User: The target is a conserved phage C-terminal domain-containing protein from Adlercreutzia equolifaciens.

Target sequence: QEQETRPAEPPEPSVFDVAEPSDEDVRRVVSCINRVARKRLSADTPSVREPIAIRLAQGRTVDELCSVATCKARQWAGWEQAKARLVPKTLFGRKFDEYLADAEEGGGSDAEDERYSGAW

Starting nanobody, numbered sequentially along the chain: QVQLVESGGGSVQAGGSLRLSCAASGYTFSEGSVGWFRQAPGKEREGVAALVWELGYTYYADSVKGRFTVSLDNAKNTVYLQMNSLKPEDTALYYCAAPSPGRRLSIFREYFDYWGQGTQVTVSA

The predicted pose of the binder on its target:
């Protein structure tokens, strides 16, 4: 006799439980960062590779990571420290969830909200 | 020769705390990553926490987030796992581990070649 069981959704799998992402995917993210931030990072540098690999292992896509980099390169345009901060450690580190949310909202909605809010 | 030695395990009631230590010789924790893993009887070994000091990066399994904290005492070359709000399901043999030099900043299980012998943590209801 067969029994249906399971609760709703389990938590996301731990990065410890999934295979390391492909080198090709890591290189695609590095290529994107180099293009949008005008850098020459290498996918062979551990401090470049590992932040990218961890987010991909958590189920993020190359396109999502590239969207974060693109969004921040635009938002931080003209800021003198932007070049030093447009690196995987910063982009995909502690504030990654915030940065991804910004990128998904088009990156400009806060400016529009600020303009509207300031009228009041 | 890399050697990792865990200590600090023991028995504690649910809700209690323990601090595990991992001391290393032949490996410098500030120059490579370190992971804490655990294995309960009849279960596969699972990753618990990782520290990549060079990157300022920590990672925790969802089951321990907010309760466990990994840290490094650089002067003693010793990594700690502070375990708070312990639950019976945290009962396991706890290992510290380090990756091979070729993947020194990796936190992926398959690159962890150096392992301690483990320290037992038992949490009673």
């Amino acid at each position: 006799q067969e029994q249906e069981t399971r609760p709703a959704e389990p938590p996301e799998p731990s990065v410890f439980d999934v295979a390391e992402p492909s080198d090709e995917d890591v290189r695609r993210v590095v290529s994107c960062i180099n293009r949008v931030a005008r850098k020459r990072l290498s996918a062979d540098t551990p401090s470049v590779r590992e932040p990218i690999a961890i987010r991909l292992a958590q189920g993020r896509t190359v396109d999502e990571l590239c969207s974060v980099a693109t969004c921040k390169a635009r938002q931080w345009a003209g800021w003198e420290q932007a070049k030093a901060r447009l690196v995987p450690k910063t982009l995909f580190g502690r504030k990654f969830d915030e940065y991804l949310a910004d990128a998904e909202e088009g990156g400009g909605s806060d400016a529009e909200d600020e303009r509207y809010s300031g009228a009041w | 020769q890399v050697q990792l030695v865990e200590s600090g395990g023991g028995s504690v009631q649910a809700g209690g705390s323990l601090r595990l230590s991992c001391a290393a010789s032949g490996y410098t924790f500030s120059e490579g990553s370190v992971g804490w893993f655990r294995q309960a009887p009849g279960k596969e070994r699972e990753g618990v926490a990782a520290l990549v000091w060079e990157l300022g990066y920590t990672y925790y399994a969802d089951s321990v987030k907010g309760r466990f904290t990994v840290s490094l005492d650089n002067a003693k070359n010793t990594v700690y796992l502070q375990m708070n709000s312990l639950k019976p399901e945290d009962t396991a043999l706890y290992y510290c581990a380090a990756p091979s030099p070729g993947r020194r900043l990796s936190i992926f299980r398959e690159y962890f070649d150096y392992w301690g012998q483990g320290t037992q943590v038992t949490v009673s209801a």

Model: The structures and binding effects are all computed rather than measured, so they may be mistaken.

User: The first mutant carries Y57F in CDR2 and L105D in CDR3. The binder's Y57 rests against target I54, and its L105 against target E50. What happens?

Model: It ranks far worse than the start, which stays the incumbent. No reliable pose emerges. An aspartate beside target E50 would probably be repelled, though losing the tyrosine hydroxyl may also matter.

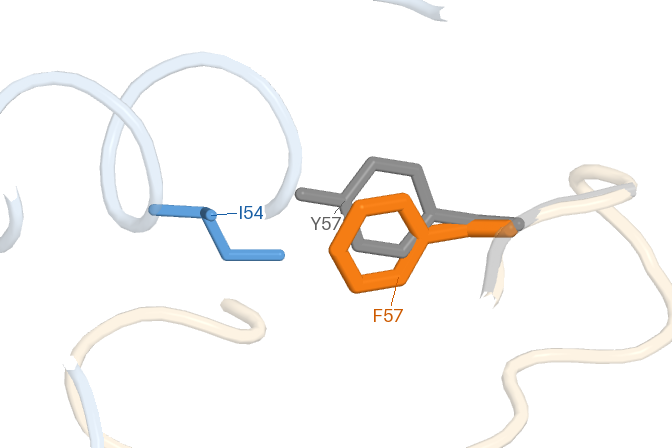
Y57F is overlaid on the earlier pose beside target I54, with the old side chain gray, the new one orange and the target blue. The close-ups each come from a single predicted structure, whose polar contacts are dashed; the discussion ignores those that don't recur across predictions.

User: What about R104P and I107V in CDR3? R104 has no lasting contact, while I107 touches target V15 and I54.

Model: The pair is predicted to boost binding, making this the incumbent. V107 keeps both partners, and P104 has no steady one. Proline may stiffen the loop, or valine may fit more comfortably, but the contacts don't explain the gain.

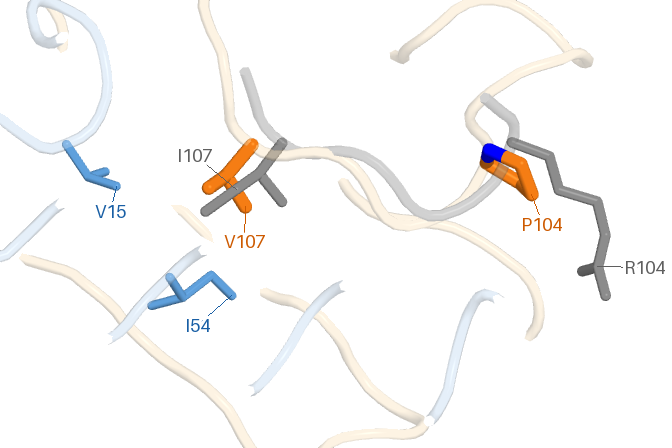
I107V and R104P are shown with target V15 and I54.

User: Next come Y57F, F108Y and R109N. In the incumbent, Y57 touches target I54 and hydrogen-bonds to Q58. F108 lies against target E20, P21, A53 and A57, and R109 touches target F16 and forms a salt bridge with D17.

Model: These are predicted to destabilize the complex severely and are dropped. The binder cannot be placed with confidence. Losing the hydrogen bond and salt bridge could be responsible, as could pushing a hydroxyl toward the target's alanines.

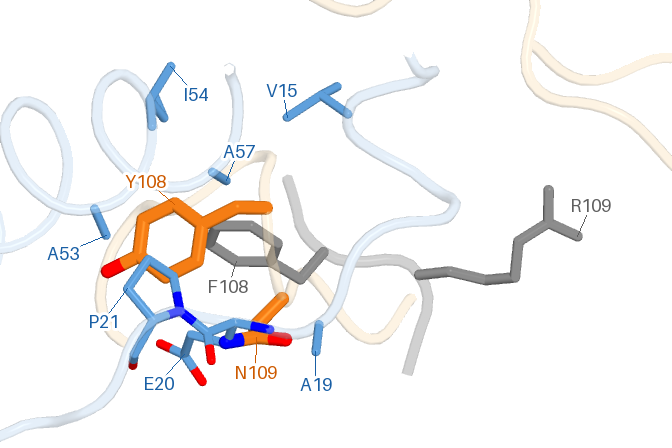
F108Y and R109N are overlaid on the earlier pose near target E20, P21, A53 and A57.

User: How do Y57K and Y59L fare? Y57 meets target I54 and Q58, and Y59, also in CDR2, covers target S14, V15 and F16.

Model: The mutant ranks far worse, so the incumbent stays. Its pose is too uncertain to read. A charge beside the hydrophobic target I54 may be costly, but the replacements cannot be judged separately here.

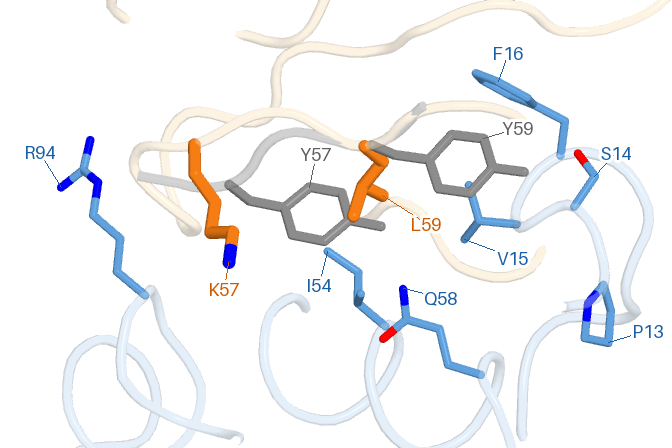
Y57K and Y59L are overlaid on the earlier pose near target V15, F16, I54 and Q58.

User: Suppose Y57F comes with P104L. Y57 has those same partners, and P104 has no steady contact.

Model: Much weaker binding is predicted, and neither is kept. The pose shifts: F57 still touches target I54 without bonding to Q58, and L104 grazes target S47, E50 and K89. Binder W53 reaches target R94, but binder R103 loses its salt bridge to target E20. Removing the hydroxyl or the rigid proline may unsettle the original arrangement.

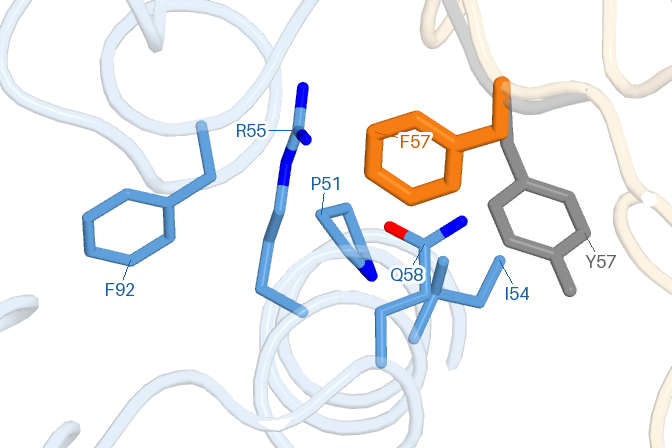
Y57F appears near target P51, I54 and Q58, with the old binder overlaid on the new pose.

User: And V107I with D113R? V107 touches target V15 and I54, while D113 in CDR3 has no regular partner.

Model: That combination is predicted to diminish binding and is set aside. I107 retains only target I54, R113 makes no steady contact, and binder Y59 loses target S14. The larger side chain may fit less well, though the charge reversal could act indirectly.

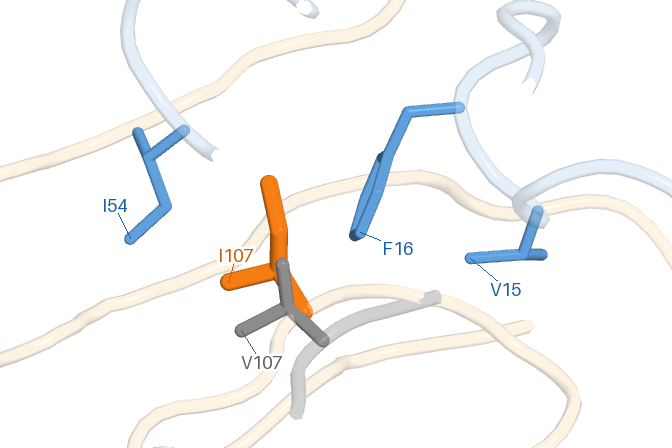
V107I is shown with target V15, F16 and I54.

User: What do F108V and E110K do? F108 spans target E20, P21, A53 and A57, and binder E110 sits near the like charge of target E20.

Model: They are predicted to be very harmful, leaving the incumbent in place. V108 only brushes target V15, F16, V18 and E20, K110 finds no stable partner, and binder V107 loses target I54. Valine is probably too small to replace the ring, and lysine supplies no compensating salt bridge.

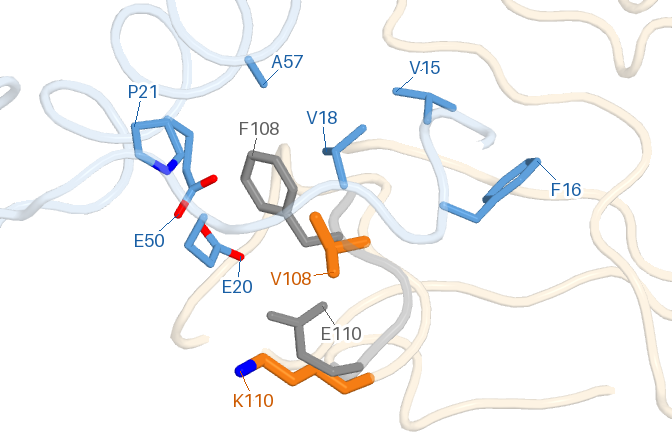
F108V and E110K are shown with target residues including V15, F16, E20 and P21.

User: Consider Y57L, Y59L and Y111H. Y57 contacts target I54 and Q58, Y59 covers target S14 through F16, and Y111 in CDR3 hydrogen-bonds to target E20.

Model: This mutant ranks far better and becomes the incumbent. L57 now meets target G93, L59 lies against target F16 and I54, and H111 preserves the hydrogen bond. Binder P104 and L105 gain target P46 and S47 respectively, while binder R109 and F112 stop packing against target F16. The smaller leucines may let the hydrophobic surfaces settle together better, although histidine could share the credit.

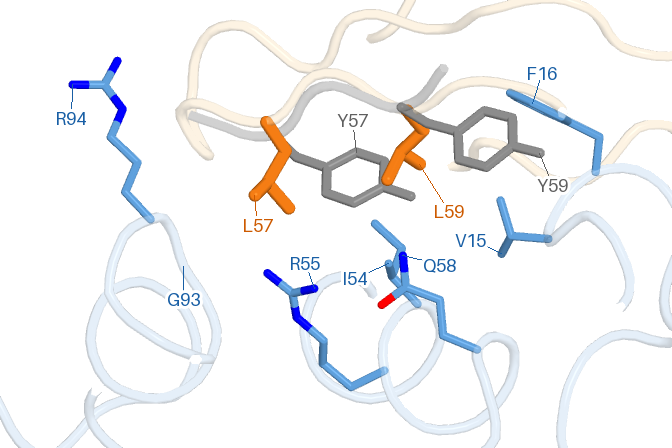
Y57L and Y59L are shown with target residues including F16, I54, Q58 and G93.

User: From there, what about L57F and P104R? L57 touches target G93, and P104 touches target P46.

Model: Binding is predicted to diminish sharply, so both are discarded. F57 reaches target P51 and I54 as well as G93, while R104 has no steady contact. The ring's extra contacts apparently fail to offset either its bulk or the loss of proline.

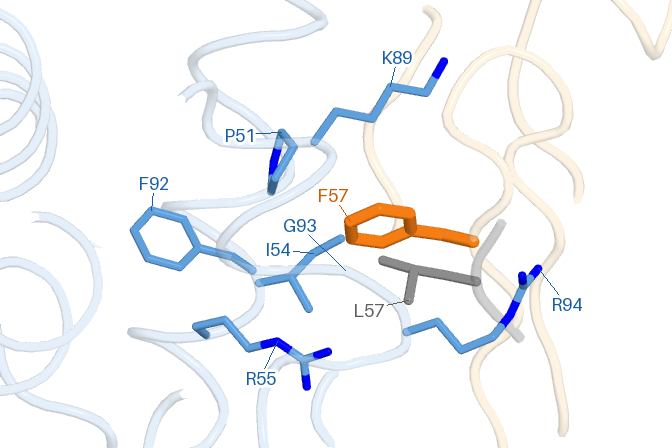
L57F is shown with target residues including P51, I54 and G93.

User: Take E54L and H111D. E54 in CDR2 lightly touches target S47 and K89, and H111 hydrogen-bonds to target E20.

Model: This ranks worse than the incumbent and is dropped. L54 only skims target K89, and D111 puts a negative charge beside target E20. Trading a hydrogen bond for repulsion is a likely cause, though it is not isolated.

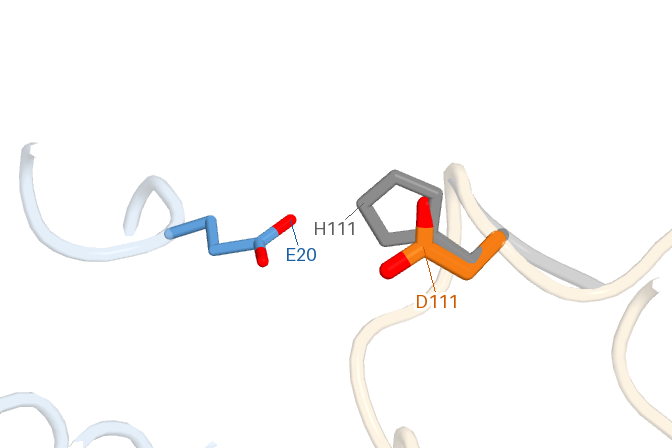
H111D is shown beside target E20.

User: What if two glycines change, with G56E and G102S? The backbone of G56 hydrogen-bonds to target R94, and G102 has no consistent contact.

Model: Together they are predicted to stabilize the complex, and both join the incumbent. E56 makes only glancing contact with target R94, and S102 has no steady partner. Elsewhere, binder V107 gains target F16, and binder H111 settles against target E20. Replacing flexible glycines may steady the loops, but the local contacts offer no clear explanation.

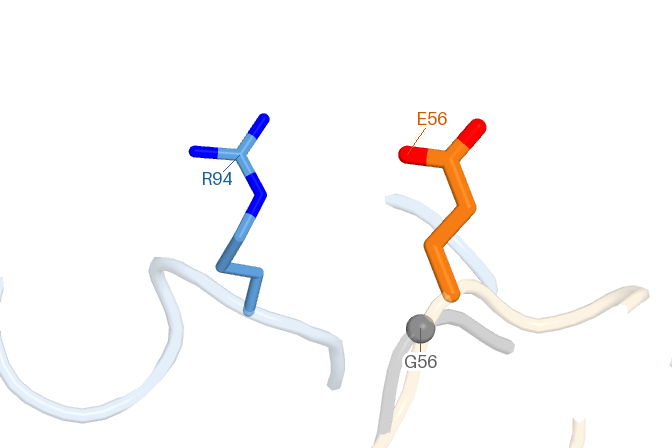
G56E is shown beside target R94.

User: How about A50T and V107A? A50 in CDR2 touches target F16, and V107 touches target F16 and I54.

Model: The mutant is predicted to bind more weakly, so the incumbent holds. T50 still meets target F16, but A107 keeps only target I54. Backbone hydrogen bonds to target F16, D17 and K89 also disappear. Alanine may leave a gap, or threonine may nudge the surfaces apart.

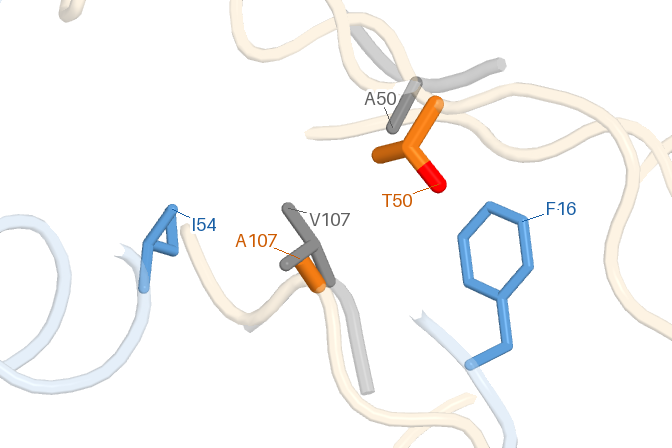
V107A and A50T are shown with target F16 and I54.

User: Another mutant has L105T and S106R. L105 lies along target P46, S47 and E50, and S106 just reaches target E50.

Model: It ranks far worse and is not retained. With no dependable pose, the reason is tentative: threonine offers less hydrophobic surface, and arginine may be too bulky despite the nearby acid.

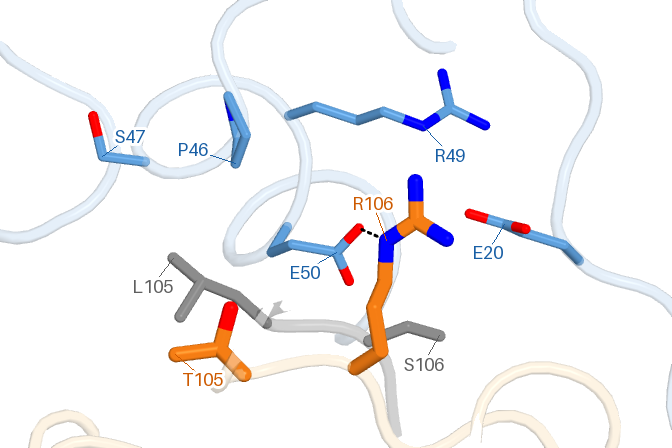
L105T and S106R are shown with target E20, P46, S47, R49 and E50.

User: What follows from A50D, L55E and R109T? A50 touches target F16, and L55 rests on target S47, P51 and K89. R109 forms a salt bridge with target D17 and a backbone hydrogen bond with target F16.

Model: The complex is predicted to be strongly destabilized, and the incumbent stands. No trustworthy pose is found. Putting acids at nonpolar contacts and removing a salt bridge could each be costly.

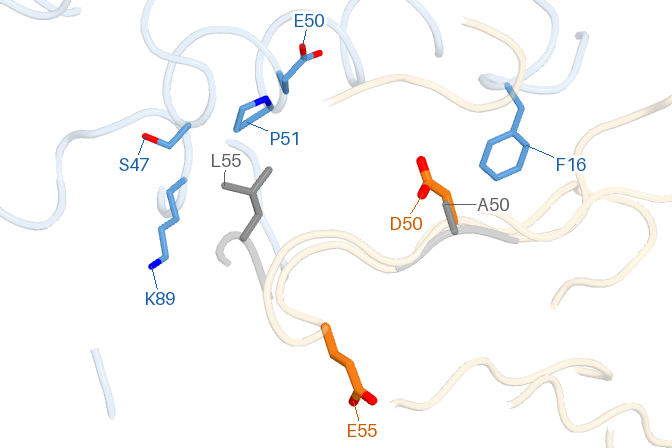
L55E and A50D are overlaid on the earlier pose near target F16, S47, P51 and K89.

User: And L57F, L59Y and E110R? L57 meets target G93, L59 bridges target F16 and I54, and E110 lies near target E20.

Model: This set is predicted to be very harmful and is left behind. R110 does form a salt bridge with target E20, while F57 moves to target I54 and Y59 to target V15 and F16. However, binder V107 loses target F16, and binder G47 loses its backbone bond to target D17. Poorer packing may outweigh the new charge pair.

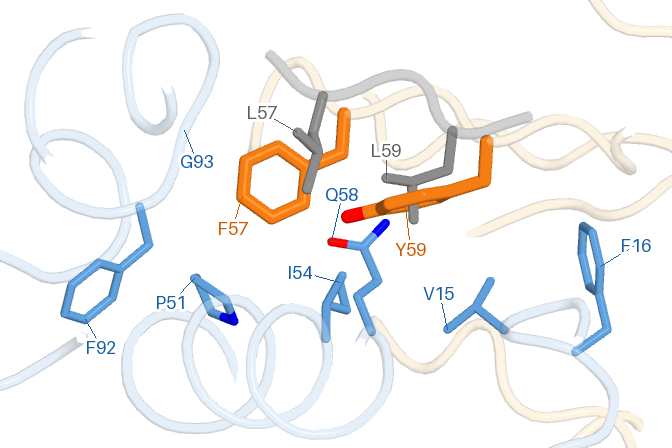
L59Y and L57F are shown with target residues including V15, F16, I54 and G93.

User: What about pairing S106R with F108V? S106 grazes target E50, and F108 covers target E20, P21, A53 and A57.

Model: The pair is predicted to bind far more weakly, so nothing is carried forward. The pose is unresolved. Each replacement has appeared in another poorly ranked mutant, and either the lost ring or the added bulk could be responsible.

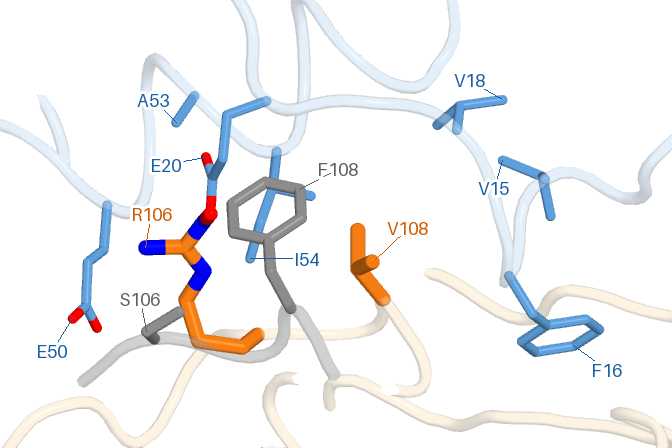
F108V and S106R are shown with target residues including E20, E50 and A53.

User: Now A50Y, R109N and E110Y. A50 touches target F16, R109 holds target F16 and D17, and E110 is close to target E20.

Model: Against the incumbent this ranks far worse, and it is dropped. There is no convincing placement. Tyrosine at binder position 50 may crowd target F16, and asparagine cannot reproduce the salt bridge to target D17.

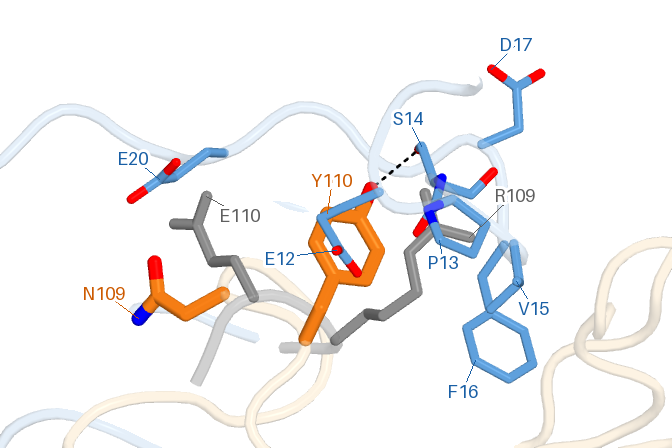
E110Y and R109N are shown with target residues including F16, D17 and E20.

User: What happens with L57Y and L59Y? L57 touches target G93, and L59 touches target F16 and I54.

Model: Restoring the tyrosines is predicted to diminish binding, so the leucines stay. Y57 regains target I54 and Q58, and Y59 covers target S14 through F16, hydrogen-bonding to S14. Yet binder V107 loses target F16, and binder G47 and R109 lose their backbone bonds. This supports the leucine pair independently of Y111H, probably because it lets neighboring residues seat better.

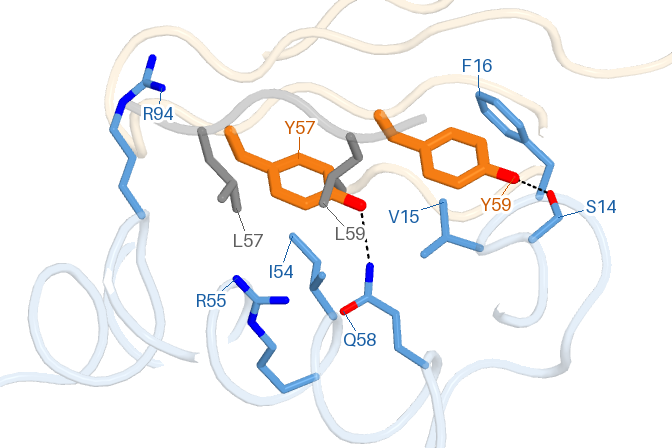
L59Y and L57Y are shown with target residues including S14, F16, I54 and Q58.

User: Which design is best overall, and what does this target want from a binder?

Model: The best carries G56E, Y57L, Y59L, G102S, R104P, I107V and Y111H. It ranks far better than the start, and its interface is predicted with confidence.

Final sequence: QVQLVESGGGSVQAGGSLRLSCAASGYTFSEGSVGWFRQAPGKEREGVAALVWELELTLYADSVKGRFTVSLDNAKNTVYLQMNSLKPEDTALYYCAAPSPSRPLSVFREHFDYWGQGTQVTVSA

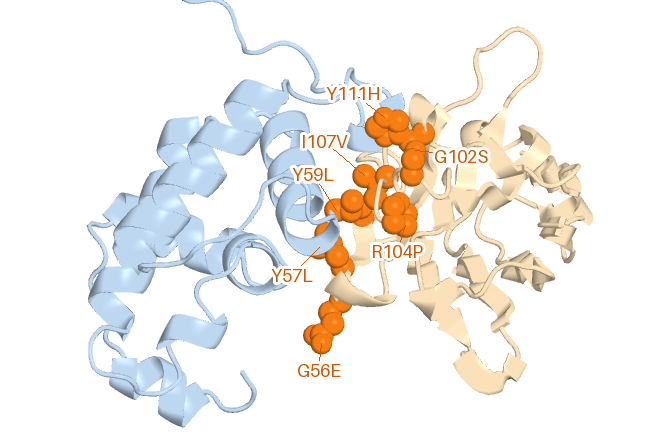
The whole final complex shows the target in pale blue and the binder in pale orange, with side chains that differ from the start as orange spheres.

The predictions favor compact nonpolar side chains around target F16 and I54, supplied by binder A50, L59 and V107, with L57 against target G93. Binder L55, P104 and L105 extend the packing across target P46, S47, E50 and P51, while the ring of binder F108 covers target E20, P21, A53 and A57.

They also favor positive charges or hydrogen-bonding groups facing the target's acids: binder R109 for target D17, binder R103 for target E20 and E50, and binder H111 for target E20. Backbone hydrogen bonds from binder G47, E54 and R109 complete the interface.

On the binder, the predictions argue against phenylalanine or lysine at 57, enlarging 50 or 106, shrinking 108, removing R109, and acids at 50, 55, 105 or 111. These replacements all come in combinations, so their individual costs are inferred. A new hydrogen bond or salt bridge appears insufficient when the fit around target F16 and D17 suffers.